Client: The target is a Streptomyces protein annotated "polyketide cyclase / dehydrase and lipid transport": MQLTMSRLSVPSRTPLPEGLDAELREAGVFWDAVRVPGDSGERVLAVLDDDCGAVIRDACNRTVYFMVRPGAADAWRFPVEARVRVLGTGCYVVVPPPHCDRWAAVFWARPVVNGRVLTRSRRLHAVIQNVVAGASAR

The starting nanobody, numbered sequentially: QVQLQESGGGLVQAGGSLRLSCAGSGRTFDPSLDAWFRQAPGKEREFVSSIEVPGGFPVYRDSVKGRFTIARDNAANAVYLQMNSLKPEDTAVYYCAALSRENNKLYWGQGTQVTVSS

Folding the sequences together gives this model.
Amino acid sequence: MQLTMSRLSVPSRTPLPEGLDAELREAGVFWDAVRVPGDSGERVLAVLDDDCGAVIRDACNRTVYFMVRPGAADAWRFPVEARVRVLGTGCYVVVPPPHCDRWAAVFWARPVVNGRVLTRSRRLHAVIQNVVAGASAR
Amino acid sequence: QVQLQESGGGLVQAGGSLRLSCAGSGRTFDPSLDAWFRQAPGKEREFVSSIEVPGGFPVYRDSVKGRFTIARDNAANAVYLQMNSLKPEDTAVYYCAALSRENNKLYWGQGTQVTVSS
């Protein structure tokens, strides 16, 4: 049981920050995060276009985080070289406020629109698999 | 293997100041963010402050804004929390934490006691 190493703060009551500042949020509560680095992450974002929920961009790490229903990505498998990571309980993500300041290291690649935080897991899974499998298909 | 070590805690009178330090060790330690949390006896651990690496953007819990300042020495890979105008409700064990850029896991220090007497 690995939950004991986490002396977590009181869980937030909302899936995203309500103030003006970014917050450090644990995955596994309202969402799990799927971290897709580099050009693959940007391609997934482009293929999804507006058919996704909110998406976080981390400029310092050149990566994006998609949010899915907790547990939905637990069985996903990708080639190791794709460096895709599924982040659930025990993992943390810096989440920007709704009105992201581009001076911060993280900001919204896709903001919340009409209350939509989550991306459909089946859709995201298929797009990521096609992007990482198709990198050399051209 | 990441190890974090806090120092600078102690006993201080209300209105006084303390400066906490946290140093990380481990050759592969590469945090994306450093943070301070605190936990008073019988209460849940709560966020105090954080600073992004290397961007330097600080965030504070509302109750400490204007009194606490977080800063990072990137060369020393160390983070500090300057605590001014301390109040009895600031009494807690203070923990430094670091978010791993590699795996998004939080690593925790052992904690340092801060006691503010009235």
């Amino acid at each position: 049981m690995q939950l004991t190493m986490s002396r977590l703060s009181v869980p937030s009551r909302t899936p995203l920050p309500e103030g003006l500042d970014a917050e450090l949020r644990e995955a596994g509560v309202f969402w799990d995060a799927v971290r897709v680095p580099g050009d693959s992450g940007e391609r997934v974002l482009a293929v999804l276009d507006d058919d996704c929920g909110a998406v976080i961009r981390d400029a310092c790490n050149r990566t994006v985080y998609f949010m899915v229903r907790p547990g939905a990505a637990d069985a996903w498998r990708f080639p190791v070289e794709a460096r895709v990571r599924v982040l659930g309980t025990g993992c943390y993500v810096v989440v920007p406020p709704p009105h992201c300041d581009r001076w911060a290291a993280v900001f919204w690649a896709r903001p919340v629109v009409n209350g939509r935080v989550l991306t459909r897991s089946r859709r995201l899974h298929a797009v990521i698999q096609n992007v990482v499998a198709g990198a050399s298909a051209r | 293997q990441v190890q974090l070590q806090e120092s600078g805690g102690g006993l201080v009178q209300a209105g006084g100041s303390l400066r906490l330090s946290c140093a990380g060790s481990g050759r592969t330690f590469d945090p994306s963010l450093d943070a301070w949390f605190r936990q008073a006896p019988g209460k849940e651990r709560e966020f105090v402050s954080s600073i992004e690496v290397p961007g330097g953007f600080p965030v504070y819990r509302d109750s400490v804004k204007g009194r606490f300042t977080i800063a990072r020495d990137n060369a020393a890979n160390a983070v500090y929390l300057q605590m001014n105008s301390l109040k009895p409700e600031d009494t807690a064990v203070y923990y430094c934490a670091a978010l791993s850029r590699e795996n998004n896991k939080l690593y925790w220090g052992q904690g340092t006691q801060v006691t503010v007497s009235s």

Consultant: All structures and binding changes here are computed, and none is confirmed by measurement.

Client: Binder P54, in CDR2, rests against target C60. Does P54R increase binding, decrease it or leave it unchanged?

Consultant: A large predicted decrease. The mutant has no reliable docked arrangement, so I can only infer that a long, charged side chain fits poorly here.

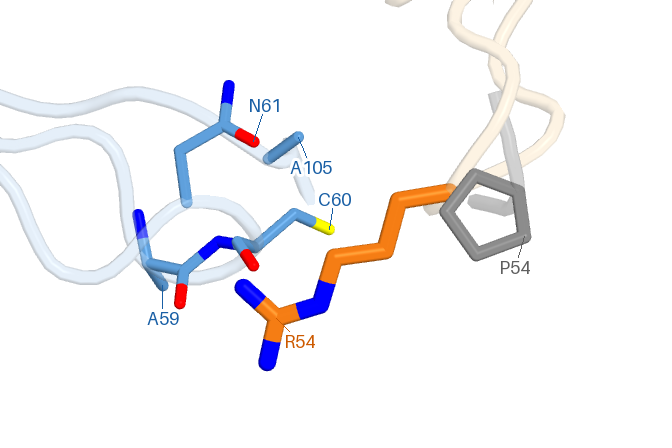
P54R, laid onto the earlier pose near target C60 and N61, with the old side chain gray, the new orange and the target blue. Dashes in these pictures mark polar contacts in a single prediction; the text follows the consensus of the predictions, so the two can differ.

Client: Binder E52, also in CDR2, grazes target V94, A105 and V106. Is E52Y harmful or helpful?

Consultant: Helpful, the prediction says, and this becomes the template. The binder shifts, and tyrosine packs against all three while hydrogen-bonding to target D58. A ring probably suits this nonpolar patch better than a carboxylate near another acid.

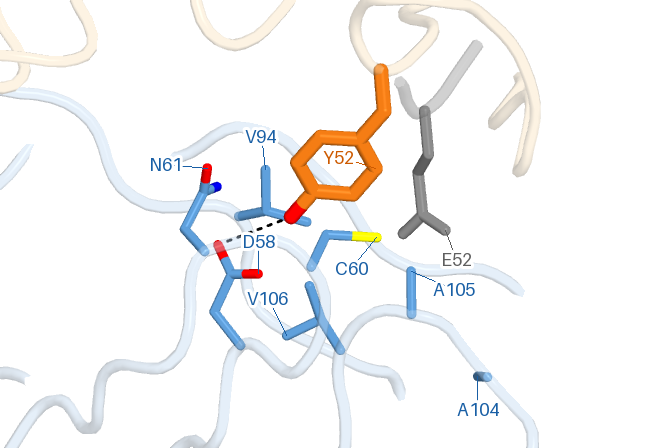
E52Y among target D58, V94, A105 and V106.

Client: In CDR3, L99 touches target Y92. Binder N104 hydrogen-bonds to target R35, Y65 and the Y92 backbone, and touches L87. Which way does binding move with L99V/N104Y?

Consultant: Sharply downward, as modelled. Valine meets target L24 instead. Tyrosine keeps the R35 bond and backbone pairing but loses the other two hydrogen bonds. The pose moves and binder R101 and E102 lose bonds too, so the ring may be displacing the loop.

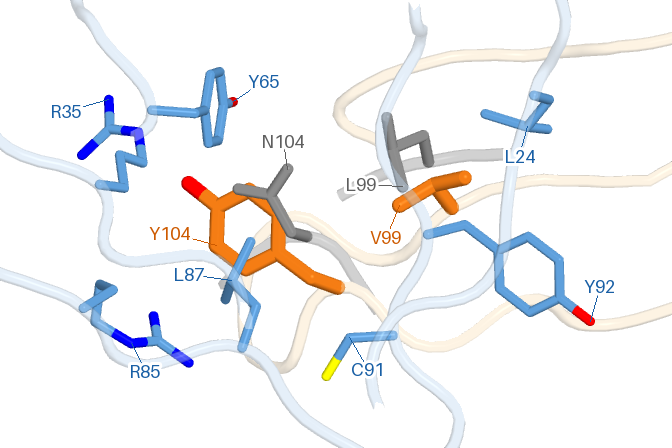
L99V/N104Y with target L24, R35, Y65 and Y92.

Client: Binder F57, in CDR2, contacts target C60, A104 and A105. Binder R101 bonds to target R35 through its backbone, and also to N61. How does F57Y/R101K look?

Consultant: Unremarkable, with predicted binding about unchanged, so the template stays. The pose shifts and the C60 and N61 contacts go, but these conservative swaps preserve the rest.

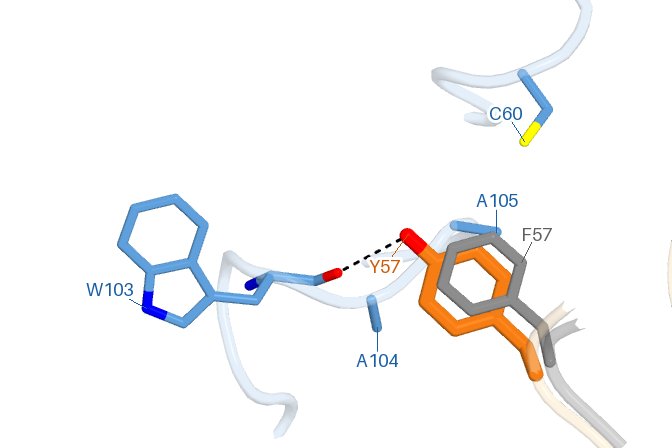
F57Y beside target C60, A104 and A105.

Client: Tighter or looser after R101V/N104Y, replacing two binder residues that bond to target R35?

Consultant: Much looser, by prediction, and no dependable pose emerges. Disturbing two polar anchors may be too much, though I can't divide the blame.

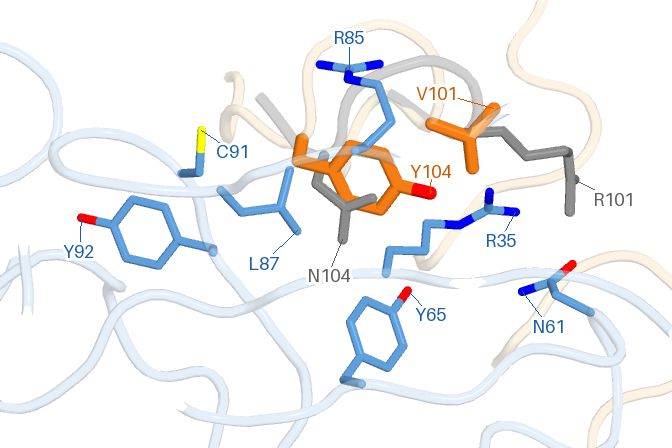
R101V/N104Y near target R35, N61, Y65 and Y92.

Client: Does Y52E/N104Y weaken or strengthen binding? It changes the binder's ring beside target D58 and V94, and its asparagine bonded to R35 and Y65.

Consultant: It weakens computed binding greatly. Glutamate only brushes the target, and the binder's Y104 again lacks the Y65 bond while its R101 loses both bonds. The drop exceeds the earlier gain from E52Y, suggesting N104Y has its own cost.

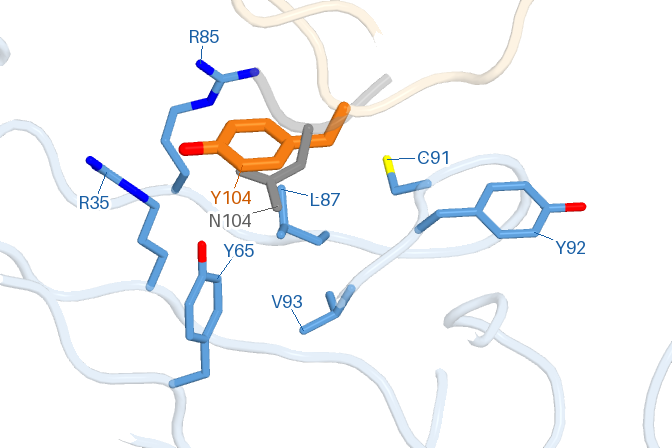
N104Y among target R35, Y65, L87 and Y92.

Client: Binder A35 skims target L24, and binder K105, in CDR3, lies against target C91. How would you classify A35S/K105N?

Consultant: Essentially unchanged in the prediction, and not kept. Serine makes no lasting contact and asparagine hardly any. Binder R45 gains target L8 and V10, perhaps offsetting binder Y52's lost hydrogen bond.

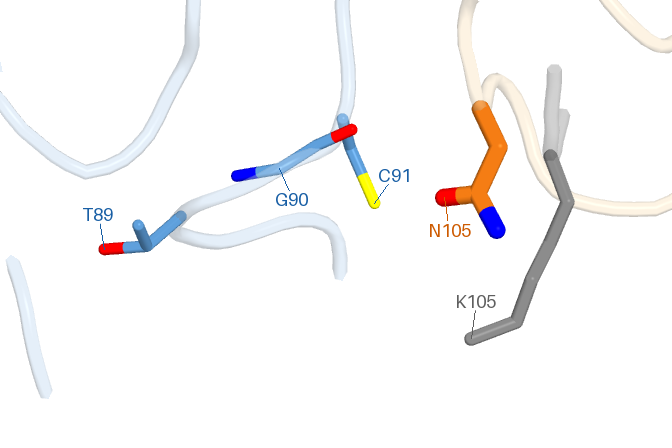
K105N beside target G90 and C91.

Client: In CDR3, L99 leans on target Y92 and N103 on target R85. Harmful or helpful to make L99M/N103T?

Consultant: Helpful, going by the model, and this is the new template. Both keep their partners. Binder F37 gains target Y92 and binder F57 gains V106, while a few contacts go, including the N61 bond. Packing may settle better, but neither mutation can be credited alone.

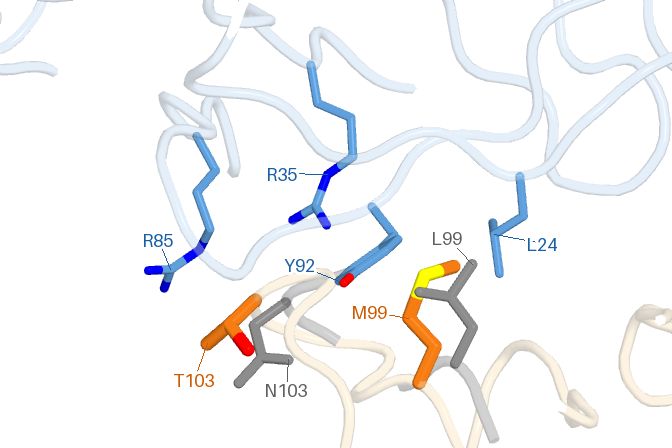
L99M/N103T with target Y92 and R85.

Client: Binder R101 now holds target R35 through its backbone, and binder K105 still meets C91. Where does R101A/K105A take binding?

Consultant: Downward, in the prediction. The backbone bond survives, but the alanine at 105 scarcely reaches the target, and binder F57 loses V106. Trimming two long side chains may leave the loop less supported.

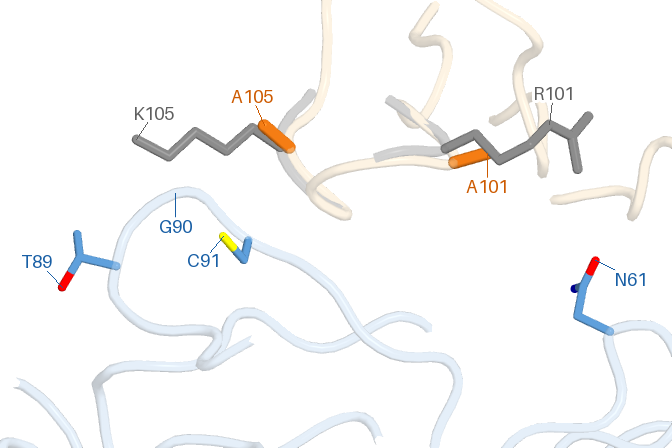
R101A/K105A near target N61, G90 and C91.

Client: How does P31I/P54I/F57Y/K105A look? Neither binder proline currently has a stable contact, F57 covers target A105 and V106, and K105 touches C91.

Consultant: Promising: predicted binding improves, and all four enter the template. Binder I31 makes no steady contact, I54 and A105 only graze the target, and Y57 keeps the same partners. Framework E44 and R45 pick up target L8, S9 and V10, though the contacts don't reveal which mutation matters.

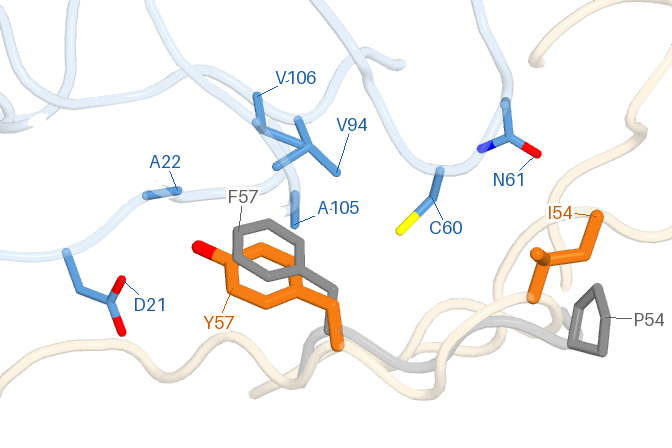
P54I and F57Y near target C60, N61, A105 and V106.

Client: Binder V59, in CDR2, sits on target A22, and binder N104 retains its hydrogen bonds. Tighter or looser with V59I/N104Y?

Consultant: Looser, as computed. Isoleucine adds target V94, and tyrosine bonds to Y65 but no longer to R35. Binder R45 and Y52 also lose packing. The ring seems unable to reproduce asparagine's full bonding pattern.

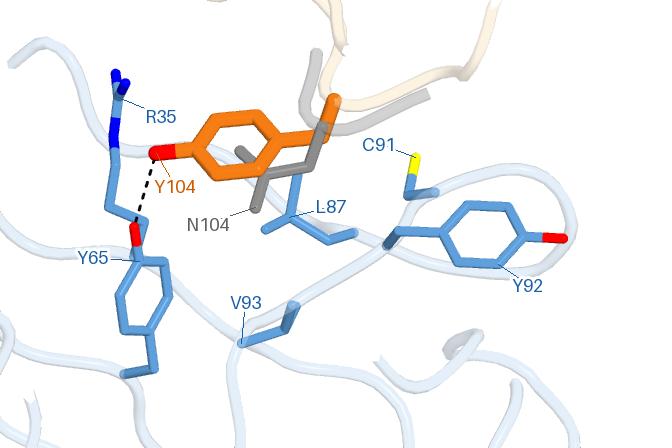
N104Y beside target R35, Y65 and Y92.

Client: Binder A105 just brushes target G90 and C91. Does A105G weaken or strengthen binding?

Consultant: Neither; the prediction is steady, and alanine stays. Glycine brushes the same residues, so the methyl probably contributes little.

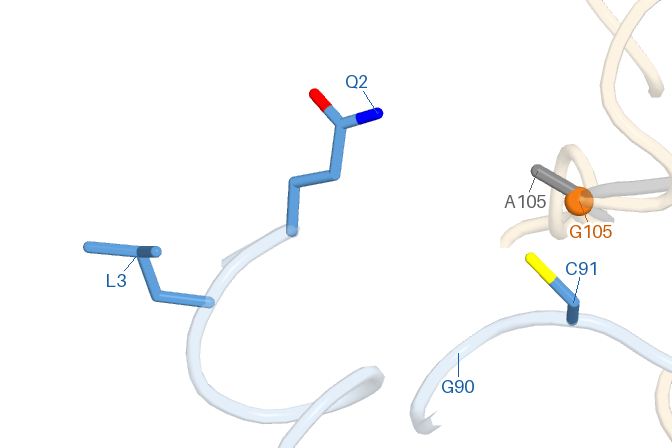
A105G near target G90 and C91.

Client: Classify Y52K/Y57V/V59I/A105M. The binder's two tyrosines cover target D58, C60, V94, A105 and V106, its V59 meets A22, and its A105 skims G90 and C91.

Consultant: Greatly decreased, the model says. The nanobody docks differently, with lysine forming a salt bridge to target E23, valine on L8, isoleucine grazing Y92, and methionine on C60 and A105. Losing both rings plausibly unmoors CDR2.

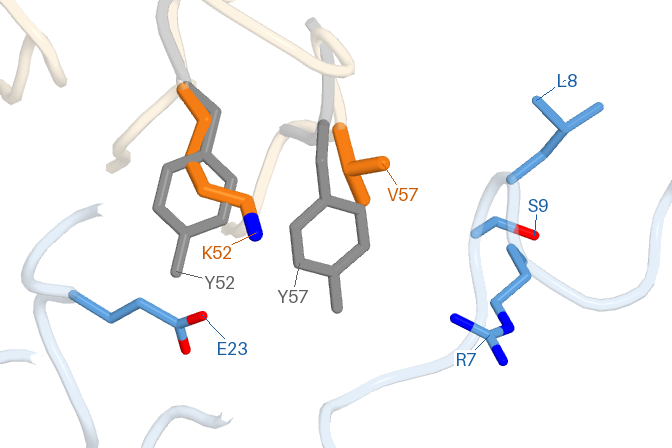
Y52K and Y57V near target L8 and E23, with the old binder laid onto the new pose.

Client: Binder L33, in CDR1, packs against target L24. Is L33F harmful or helpful?

Consultant: Very harmful, by prediction. The ring keeps L24 and adds target V94, but the pose shifts and framework R45 and F47 lose contacts. The extra bulk probably pries the framework away.

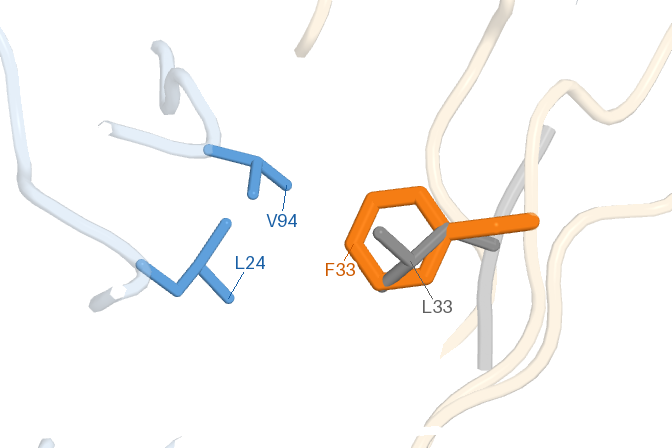
L33F with target L24 and V94.

Client: Binder P58, in CDR2, has no persistent target contact. Which way does P58K move binding?

Consultant: Nowhere; the prediction stays flat, and the template stands. Lysine finds no partner either, which likely explains it.

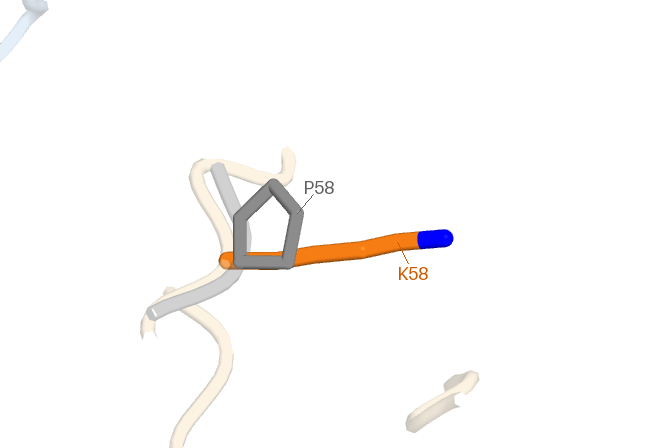
P58K, with no target residue close enough to draw.

Client: How does V59H/N104F/A105H/L106V look? Binder V59 touches target A22, N104 bonds to R35, Y65 and Y92, binder A105 skims G90 and C91, and L106 rests on Y92.

Consultant: Poor; modelled binding deteriorates and the pose shifts. The histidines add packing and valine keeps target Y92, but phenylalanine cannot make asparagine's side-chain hydrogen bonds. Binder Y52 also loses its bond to D58. Those polar losses may outweigh the added contact.

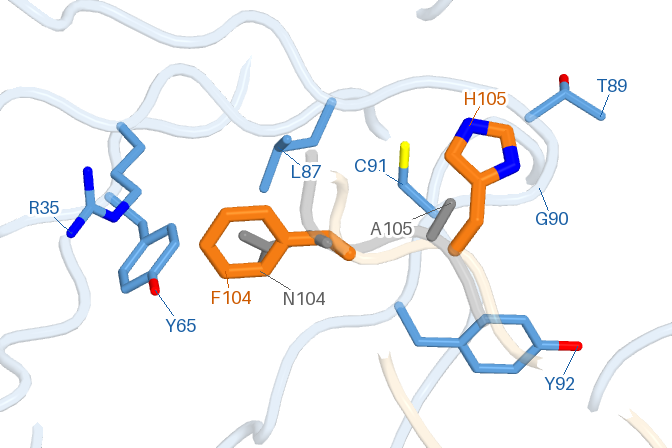
N104F and A105H with target R35, Y65, C91 and Y92.

Client: Tighter or looser after L33Y, replacing the binder leucine that lies on target L24?

Consultant: Looser, in the prediction. Tyrosine leaves L24, packs on target V94 and bonds to D58, while binder Y52 switches its bonding from D58 to C60 and N61. The tyrosines appear to compete, and as with phenylalanine, a ring may be too bulky here.

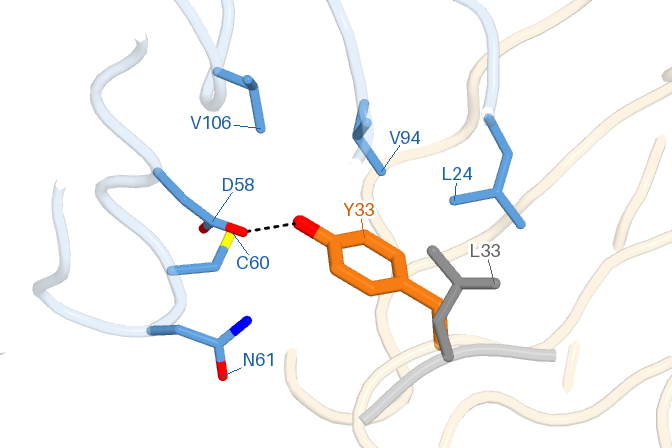
L33Y among target L24, D58, C60, N61 and V94.

Client: Which design is best overall?

Consultant: The template carrying P31I/E52Y/P54I/F57Y/L99M/N103T/K105A, predicted to bind far better than the start: QVQLQESGGGLVQAGGSLRLSCAGSGRTFDISLDAWFRQAPGKEREFVSSIYVIGGYPVYRDSVKGRFTIARDNAANAVYLQMNSLKPEDTAVYYCAAMSRETNALYWGQGTQVTVSS

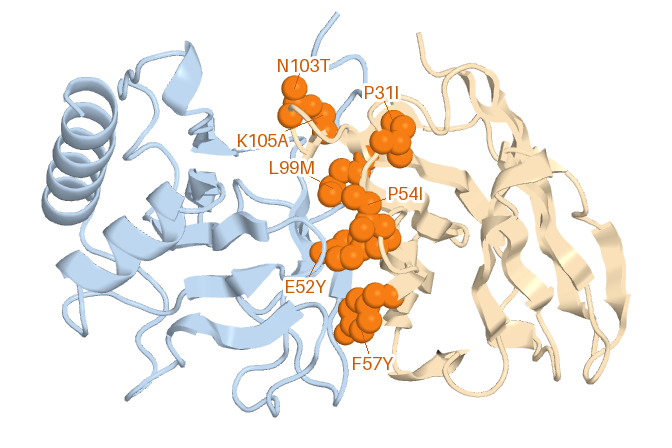
The final complex, target pale blue and binder pale orange, with the changed side chains as orange spheres.

Client: What does this target want from a binder?

Consultant: The predictions favor a compact polar anchor in CDR3. Binder N104 pairs with the backbone of target Y92 and hydrogen-bonds to R35 and Y65. Binder R101 and E102 hold target R35 through their backbones, with E102 also forming a salt bridge to R85.

They also favor nonpolar cover alongside that anchor: binder Y52 on target V94 and V106, bonding to D58; an aromatic at binder 57 over target A105 and V106; binder F37, M99 and L106 on target Y92; and binder L33 and F47 on target L24. At the edges, binder E44 and K65 pair with the opposite charges of target R13 and D21.

Binder positions 58 and 105 appear tolerant. The predictions argue against rings at 33, arginine at 54 and charged residues at 52. Every mutant with a ring at 104 also fares worse, though always alongside other mutations.